# Recognising the helix and strand edge of a DUF6974 protein

The surface covered by this binder is a helical stretch and a neighbouring strand on a DUF6974 domain-containing protein from Alphaproteobacteria. It offers a hydrophobic patch, exposed backbone and flanking arginines. A 94-residue minibinder meets it with its second and third helices and the loop between them.

Target: MTTLIVNYTELRFTSEVEMTRYLSQTEEIWNEKVMAMLLESGLQRKTVTQIWNQSDQFKLGIVWEYESLDAFKTCQRIIAEEILPHAQRFGMVAKSFRGVPVLDWRGESGGLRRSNAPDKGIEESMDAEALDQQPD

Starting binder: SLTEAQVRRIARLVRRFLRRVRRGEPLRKAIGKFAVALADAAFEFDADFYSLATAFTLFMQRNKGTRLPEIERGGSDELERELVEEFARLVREQ

Computed backbone of the complex, before any changes:
Amino acid sequence: MTTLIVNYTELRFTSEVEMTRYLSQTEEIWNEKVMAMLLESGLQRKTVTQIWNQSDQFKLGIVWEYESLDAFKTCQRIIAEEILPHAQRFGMVAKSFRGVPVLDWRGESGGLRRSNAPDKGIEESMDAEALDQQPD
Amino acid sequence: SLTEAQVRRIARLVRRFLRRVRRGEPLRKAIGKFAVALADAAFEFDADFYSLATAFTLFMQRNKGTRLPEIERGGSDELERELVEEFARLVREQ
């Protein structure tokens, strides 16, 4: 069973031109080799959104889902080594927050799943989208 | 926020980076080593790697066309110290 860690990253660009340039290069930066290393190390999903409801700001929101705290740590090192040199080319500021799922509703599996994140971490004891997973 | 001890730990990472550059290590390789060490420190401190990486990006942007080329040519211990202090200030601002 895999414990899920979720990281929320906000990238704020100095201009729409800088954000557009980043998006046009995203497959070169986050190429197949880098993404394969991340998936092999426990990244489960990466979702990039363009944030639209903050006028005059040029932001991407990134949601990272990891199978465990160890996966997060390993993936963070890969991202640091492979991506930070590329980040030097863009006018952007990054911030992130990370947490553990304590409530999880899934449309494909239905229902609410609850989990606790004690100091020991959370295992993926409730397989994703399984209908048998129940809140506490 | 980071404690002063944590800021000093992170500042030592950029000092190691600058010394690698002074010795002639290719910049991309030196950045990669710094980035991994920064990620490890951020994890240890429960800190946000991306905010710290932003401090480093700003640091590099400010110095890439000026003092960093001087460091690449060997620099001086005084220049290195000034750059480490600048980076520490950027880290505190995050």

Nothing here is measured in a laboratory: all structures and outcomes are computed predictions. Each round makes swaps in the reference, the best design so far, and is judged against it.

## Round 1

The variant with arginine 28 to phenylalanine and isoleucine 71 to leucine is predicted to bind more tightly than the starting reference. In the binder's second helix, Phe28 keeps arginine's contact with target Pro85 and adds His86, plausibly because a flat ring suits both. Binder Ala53 also gains target Leu84, while binder Leu71 makes no lasting contact. Both swaps carry forward.

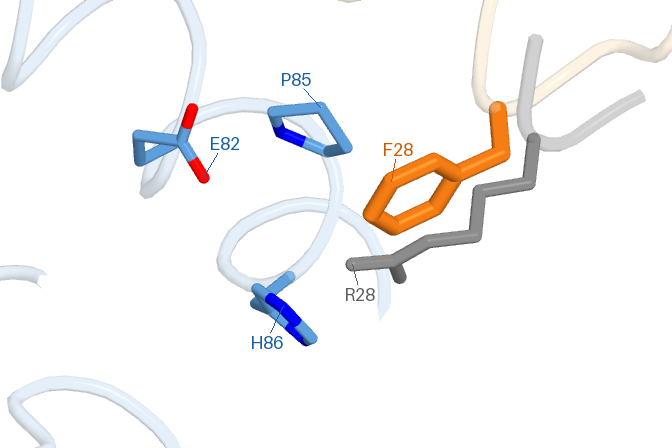
Arginine 28 to phenylalanine beside target Pro85 and His86, with the old side chain gray, the new orange and target residues blue. In every panel, a dashed line is a polar contact in that particular model; only those that persist from model to model count as bonds in the text.

## Round 2

With phenylalanine 49 to isoleucine and serine 51 to glutamine, the binder is expected to fall far below the reference. In the third helix, Phe49 rests against target Gln76 and Ala80, whereas Ser51 only grazes the strand. Losing the ring is the likelier cause, but the variant cannot be reliably placed.

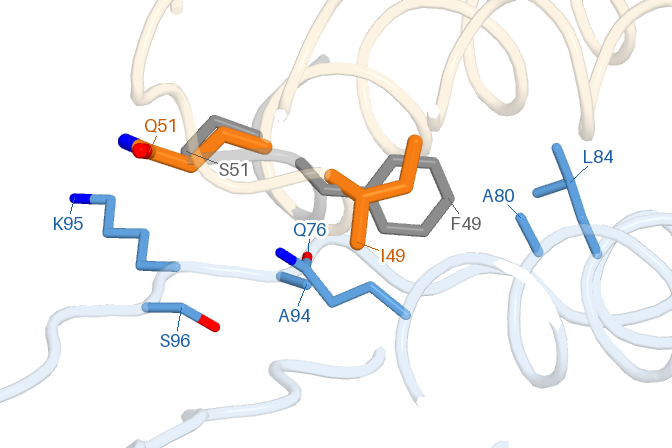
Phenylalanine 49 to isoleucine and serine 51 to glutamine, near target Gln76, Ala80 and Lys95.

## Round 3

The predicted outcome of phenylalanine 28 to histidine with valine 36 to isoleucine is a loss. Ile36 meets target Glu81 as valine does, but the more polar His28 leaves target Pro85 and His86, which probably explains the decline.

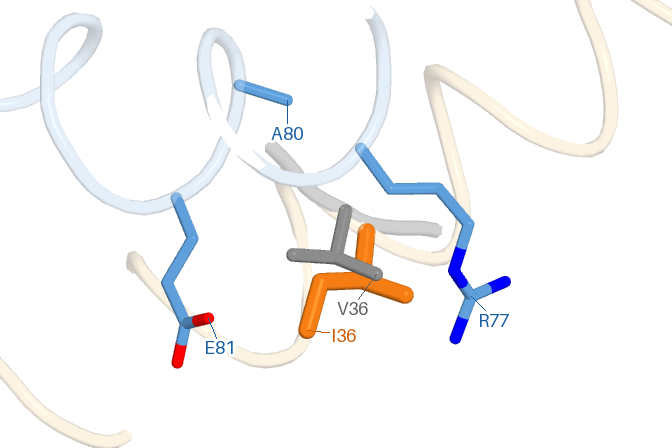
Valine 36 to isoleucine, near target Arg77, Ala80 and Glu81.

## Round 4

The variant with threonine 54 to methionine and threonine 57 to asparagine is modelled as binding far less tightly. Both third-helix positions still touch the target, but their hydrogen bonds to its Ala94 backbone and Gln88 disappear, and binder Tyr50 loses some strand contact. Methionine's wider reach apparently cannot compensate.

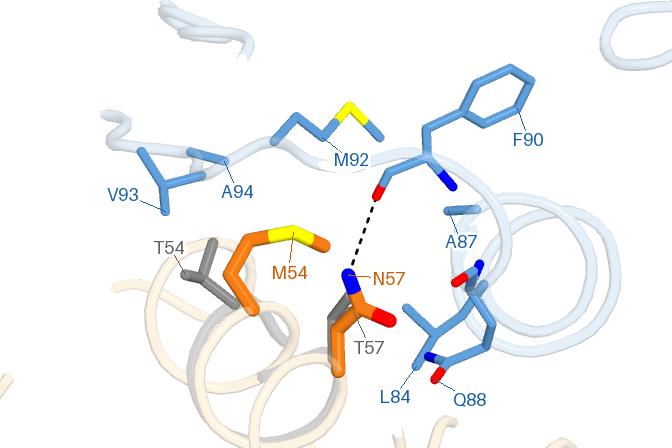
Threonine 54 to methionine and threonine 57 to asparagine, near target Gln88 and Ala94.

## Round 5

With aspartate 40 to glutamine, the binder is expected to trail the reference by a wide margin. Asp40, in the second helix, forms a salt bridge with target Arg77, which neutral glutamine hardly reaches. This lone swap suggests that the charge pair matters greatly.

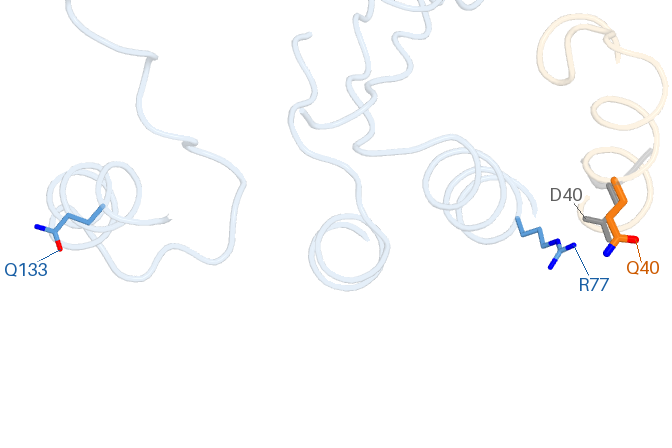
Aspartate 40 to glutamine, near target Arg77.

## Round 6

The computed outcome of tyrosine 50 to tryptophan with threonine 54 to serine is essentially no change. Trp50 retains tyrosine's strand contacts and adds target Ile79, while Ser54 preserves the hydrogen bond to target Ala94. Neither swap is adopted here.

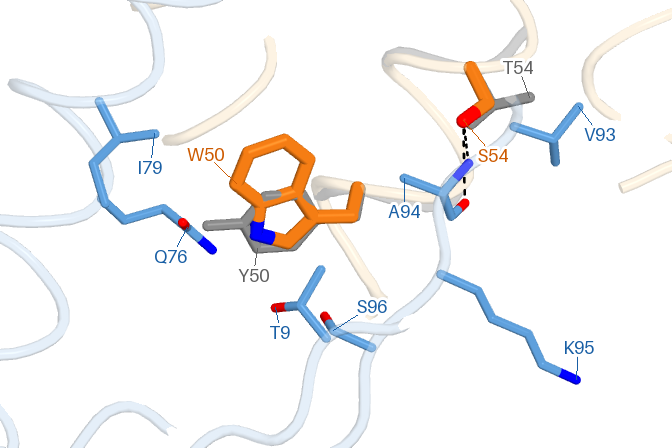
Tyrosine 50 to tryptophan and threonine 54 to serine, near target Ile79 and Ala94.

## Round 7

The variant with isoleucine 31 to glutamine and aspartate 46 to serine is predicted to bind much more weakly. Gln31 trades hydrophobic contact with target Leu84 and Pro85 for a hydrogen bond to Gln88, which loses its bond to binder Thr57. In the binder's loop, Ser46 forfeits the salt bridge to target Arg98. Either swap could be responsible.

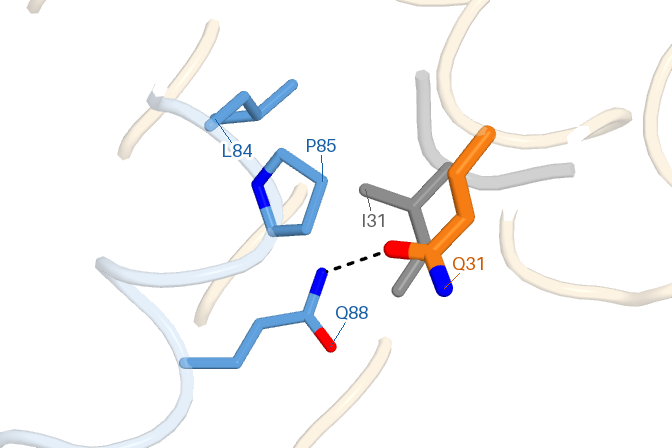
Isoleucine 31 to glutamine, near target Leu84, Pro85 and Gln88.

## Round 8

With alanine 53 to glycine and arginine 73 to aspartate, the binder is expected to underperform the reference. Glycine removes a methyl lying against target Leu84, and binder Ile31 loses that partner too. Binder position 73 has no persistent target contact, although its charge reversal may contribute.

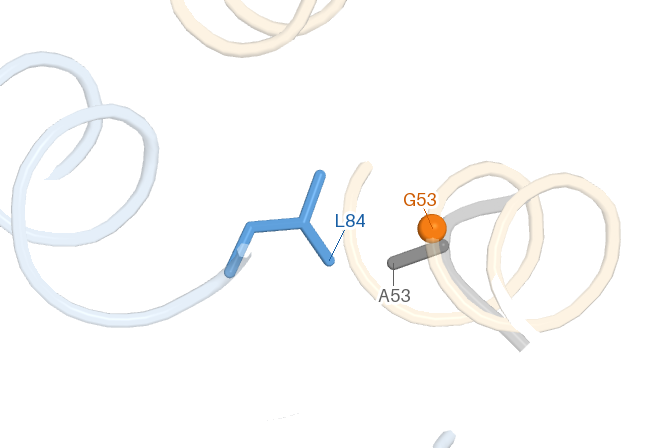
Alanine 53 to glycine, near target Leu84.

## Round 9

The predicted outcome of arginine 16 to histidine with phenylalanine 49 to lysine is a large loss. No dependable bound arrangement emerges. Binder Arg16 lies outside the interface, so suspicion falls on putting a charge where a ring covers target Gln76 and Ala80.

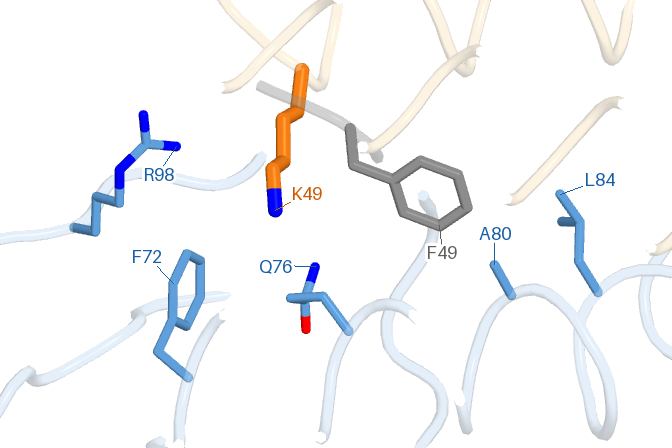
Phenylalanine 49 to lysine, near target Gln76 and Ala80.

## Round 10

The variant with glycine 32 to alanine and threonine 54 to serine is modelled as binding more tightly. Ala32 settles against target Glu81 and may steady the binder's second helix. Ser54 keeps threonine's contacts, while binder Ile31 slips off target Leu84. The new methyl is a plausible, unproven source of the gain, and both swaps join the reference.

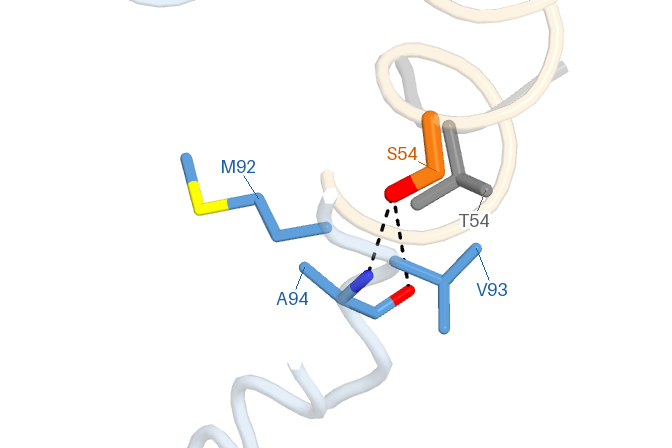
Threonine 54 to serine, near target Val93 and Ala94.

## Round 11

With alanine 53 to tyrosine and threonine 57 to histidine, the binder is expected to fall behind the reference. The larger residues add hydrogen bonds to target Leu84, Gln88 and Phe90. However, binder Ala35 and Ala39 lose helix contacts, and Ala47 loses its backbone bond to target Arg98. Bulk here may lever other parts of the interface apart.

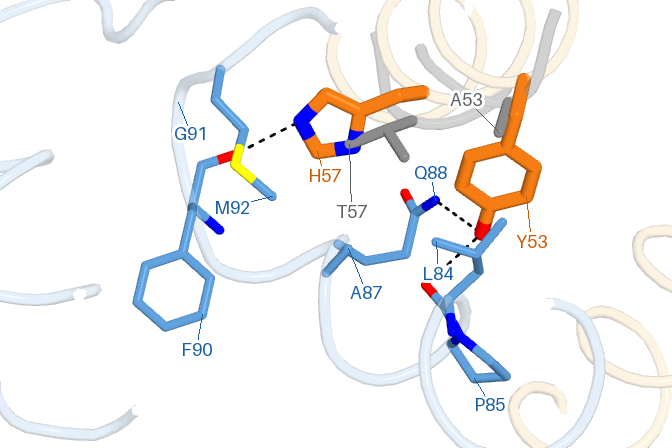
Alanine 53 to tyrosine and threonine 57 to histidine, near target Leu84, Gln88 and Phe90.

## Round 12

The computed outcome of glycine 24 to arginine with tyrosine 50 to tryptophan is about even. Arg24, in a binder loop, finds no stable partner. Trp50 adds a hydrogen bond to target Thr9 and contacts with target Trp30 and Ile79, without evident benefit. The reference stands.

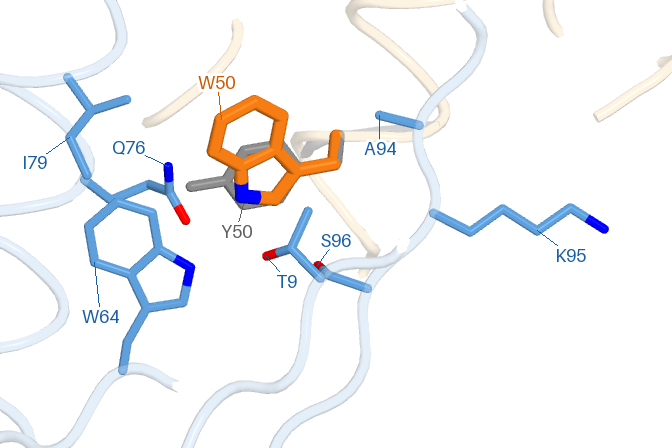
Tyrosine 50 to tryptophan near target Thr9 and Ile79, with the old binder overlaid on the new pose.

## Round 13

The phenylalanine 49 to valine variant is predicted to bind far less tightly. Valine scarcely reaches target Gln76 and Ala80, and binder Phe28, Ala32 and Ala39 each lose a partner. Hydrophobicity alone seems insufficient without the ring's size and shape.

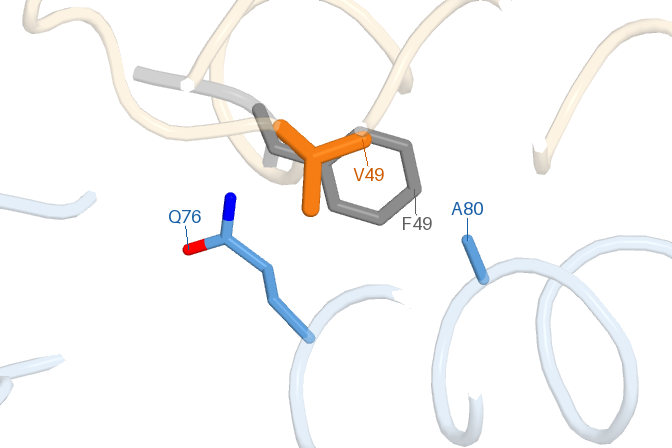
Phenylalanine 49 to valine, near target Gln76 and Ala80.

## Round 14

With alanine 35 to glycine, the binder is expected to outbind the reference. This second-helix position largely gives up target Ala80 and Leu84, and Leu84 now meets binder Ile31 instead of Ala53. The contacts alone do not explain the gain, though removing the methyl may let the helices sit together more comfortably. Gly35 is kept.

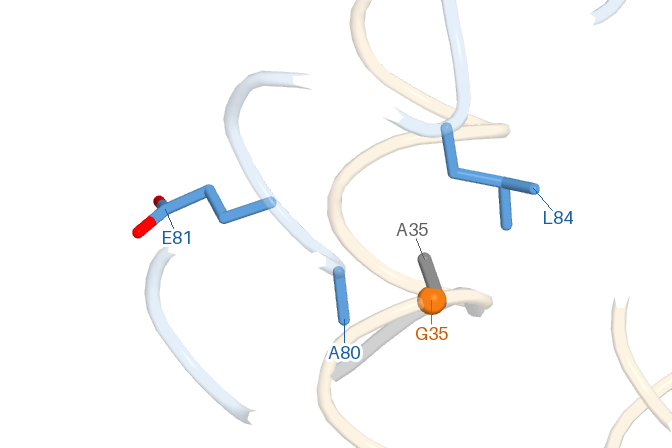
Alanine 35 to glycine, near target Ala80 and Leu84.

## Round 15

The predicted outcome of phenylalanine 28 to arginine with glycine 35 to alanine is a loss. Both restore starting residues: Arg28 holds target Pro85 but releases His86, and Ala35 again presses on target Ala80 and Leu84. Round 14 already disfavors that alanine, so arginine's share is uncertain.

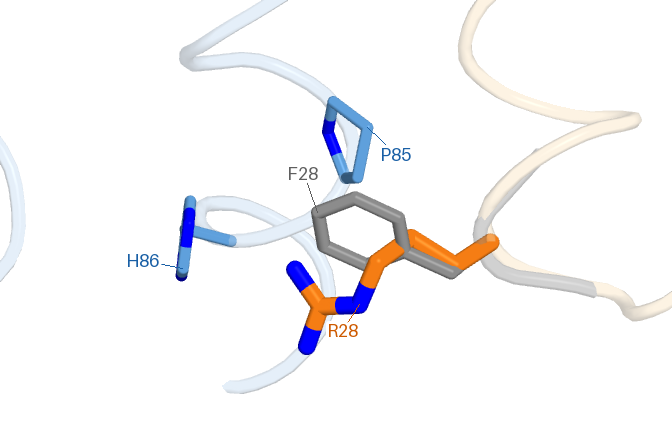
Phenylalanine 28 to arginine, near target Pro85 and His86.

## Round 16

The variant with serine 54 to tryptophan and threonine 57 to tyrosine is modelled as binding much more weakly. The rings spread over the target's loop and strand, but hydrogen bonds to its Ala94 and Gln88 vanish, as does that from binder Gln61 to target Phe90. As in round 4, bulk seems a poor substitute for well-placed hydroxyls.

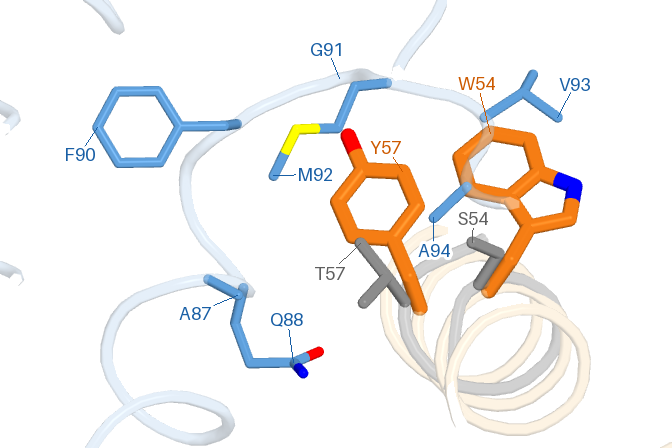
Serine 54 to tryptophan and threonine 57 to tyrosine, near target Gln88, Phe90 and Val93.

## Round 17

With glutamine 61 to serine, the binder is expected to track the reference closely. The shorter side chain loses hydrogen bonds to the target backbone at Gln88 and Phe90, perhaps cheaply because water can replace them. The reference keeps Gln61.

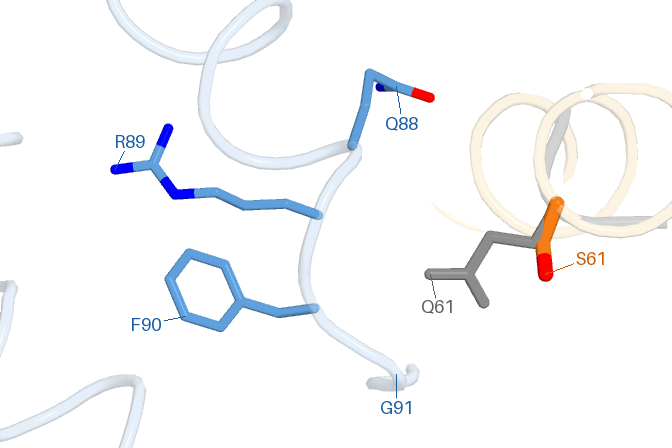
Glutamine 61 to serine, near target Gln88 and Phe90.

## Round 18

The computed outcome of glycine 35 to lysine is a large loss, and the binder's placement becomes uncertain. Glycine only skims target Ala80 and Leu84, but this nonpolar spot probably lacks room for a long, charged chain.

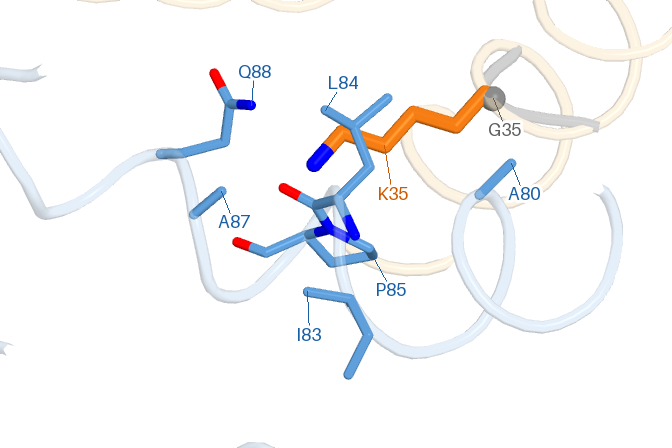
Glycine 35 to lysine near target Ala80 and Leu84, with the variant overlaid on the earlier pose.

## Round 19

The variant with tyrosine 50 to tryptophan and serine 54 to valine is predicted to bind far less tightly. Val54 loses the hydrogen bond to target Ala94, Trp50 leaves target Thr9, Lys95 and Ser96, and binder Gln61 releases target Phe90. Since tryptophan is tolerated in rounds 6 and 12, serine's missing hydroxyl is the likelier cause.

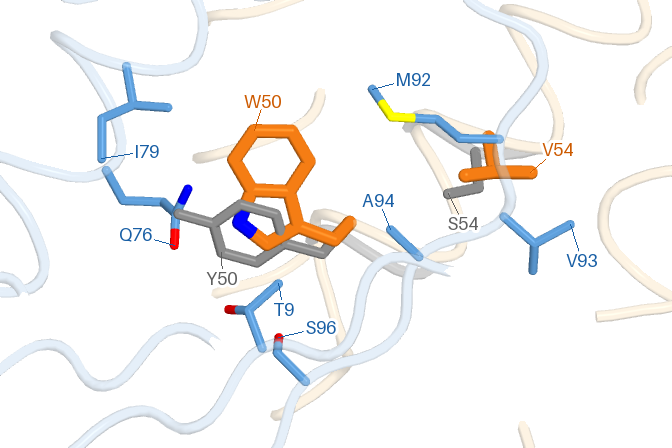
Tyrosine 50 to tryptophan and serine 54 to valine, near target Ile79, Val93 and Ala94.

## The resulting design

The best design is the reference from round 14, carrying Phe28, Ala32, Gly35, Ser54 and Leu71. Its interface is confidently modelled, and its predicted binding is far better than the starting binder's.

Final binder: SLTEAQVRRIARLVRRFLRRVRRGEPLFKAIAKFGVALADAAFEFDADFYSLASAFTLFMQRNKGTRLPELERGGSDELERELVEEFARLVREQ

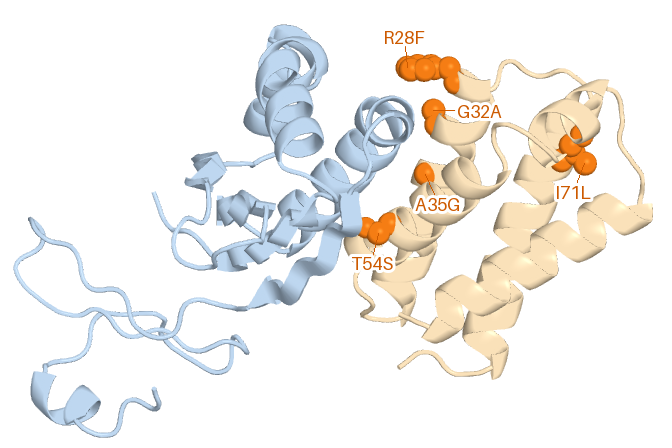
The final complex, with the target pale blue, the binder pale orange and side chains that differ from the start as orange spheres.

## What this target wants

Against the target's helical stretch, the predictions favor phenylalanine at binder position 49 and glycine at 35. Paired swaps also point, less firmly, to phenylalanine at 28, a hydrophobic residue at 31, and alanine at 32 and 53.

Among polar contacts, they favor binder Asp40 opposite target Arg77, and possibly Asp46 opposite target Arg98. Small hydroxyl side chains appear best at binder positions 54 and 57, bonding to the target's Ala94 backbone and Gln88. Binder position 50 can accept tyrosine or tryptophan, and 61 tolerates shortening.

The predictions argue against removing the ring at 49, neutralising 40, placing lysine at 35, or crowding 53, 54 and 57 with large side chains, even when these add contacts.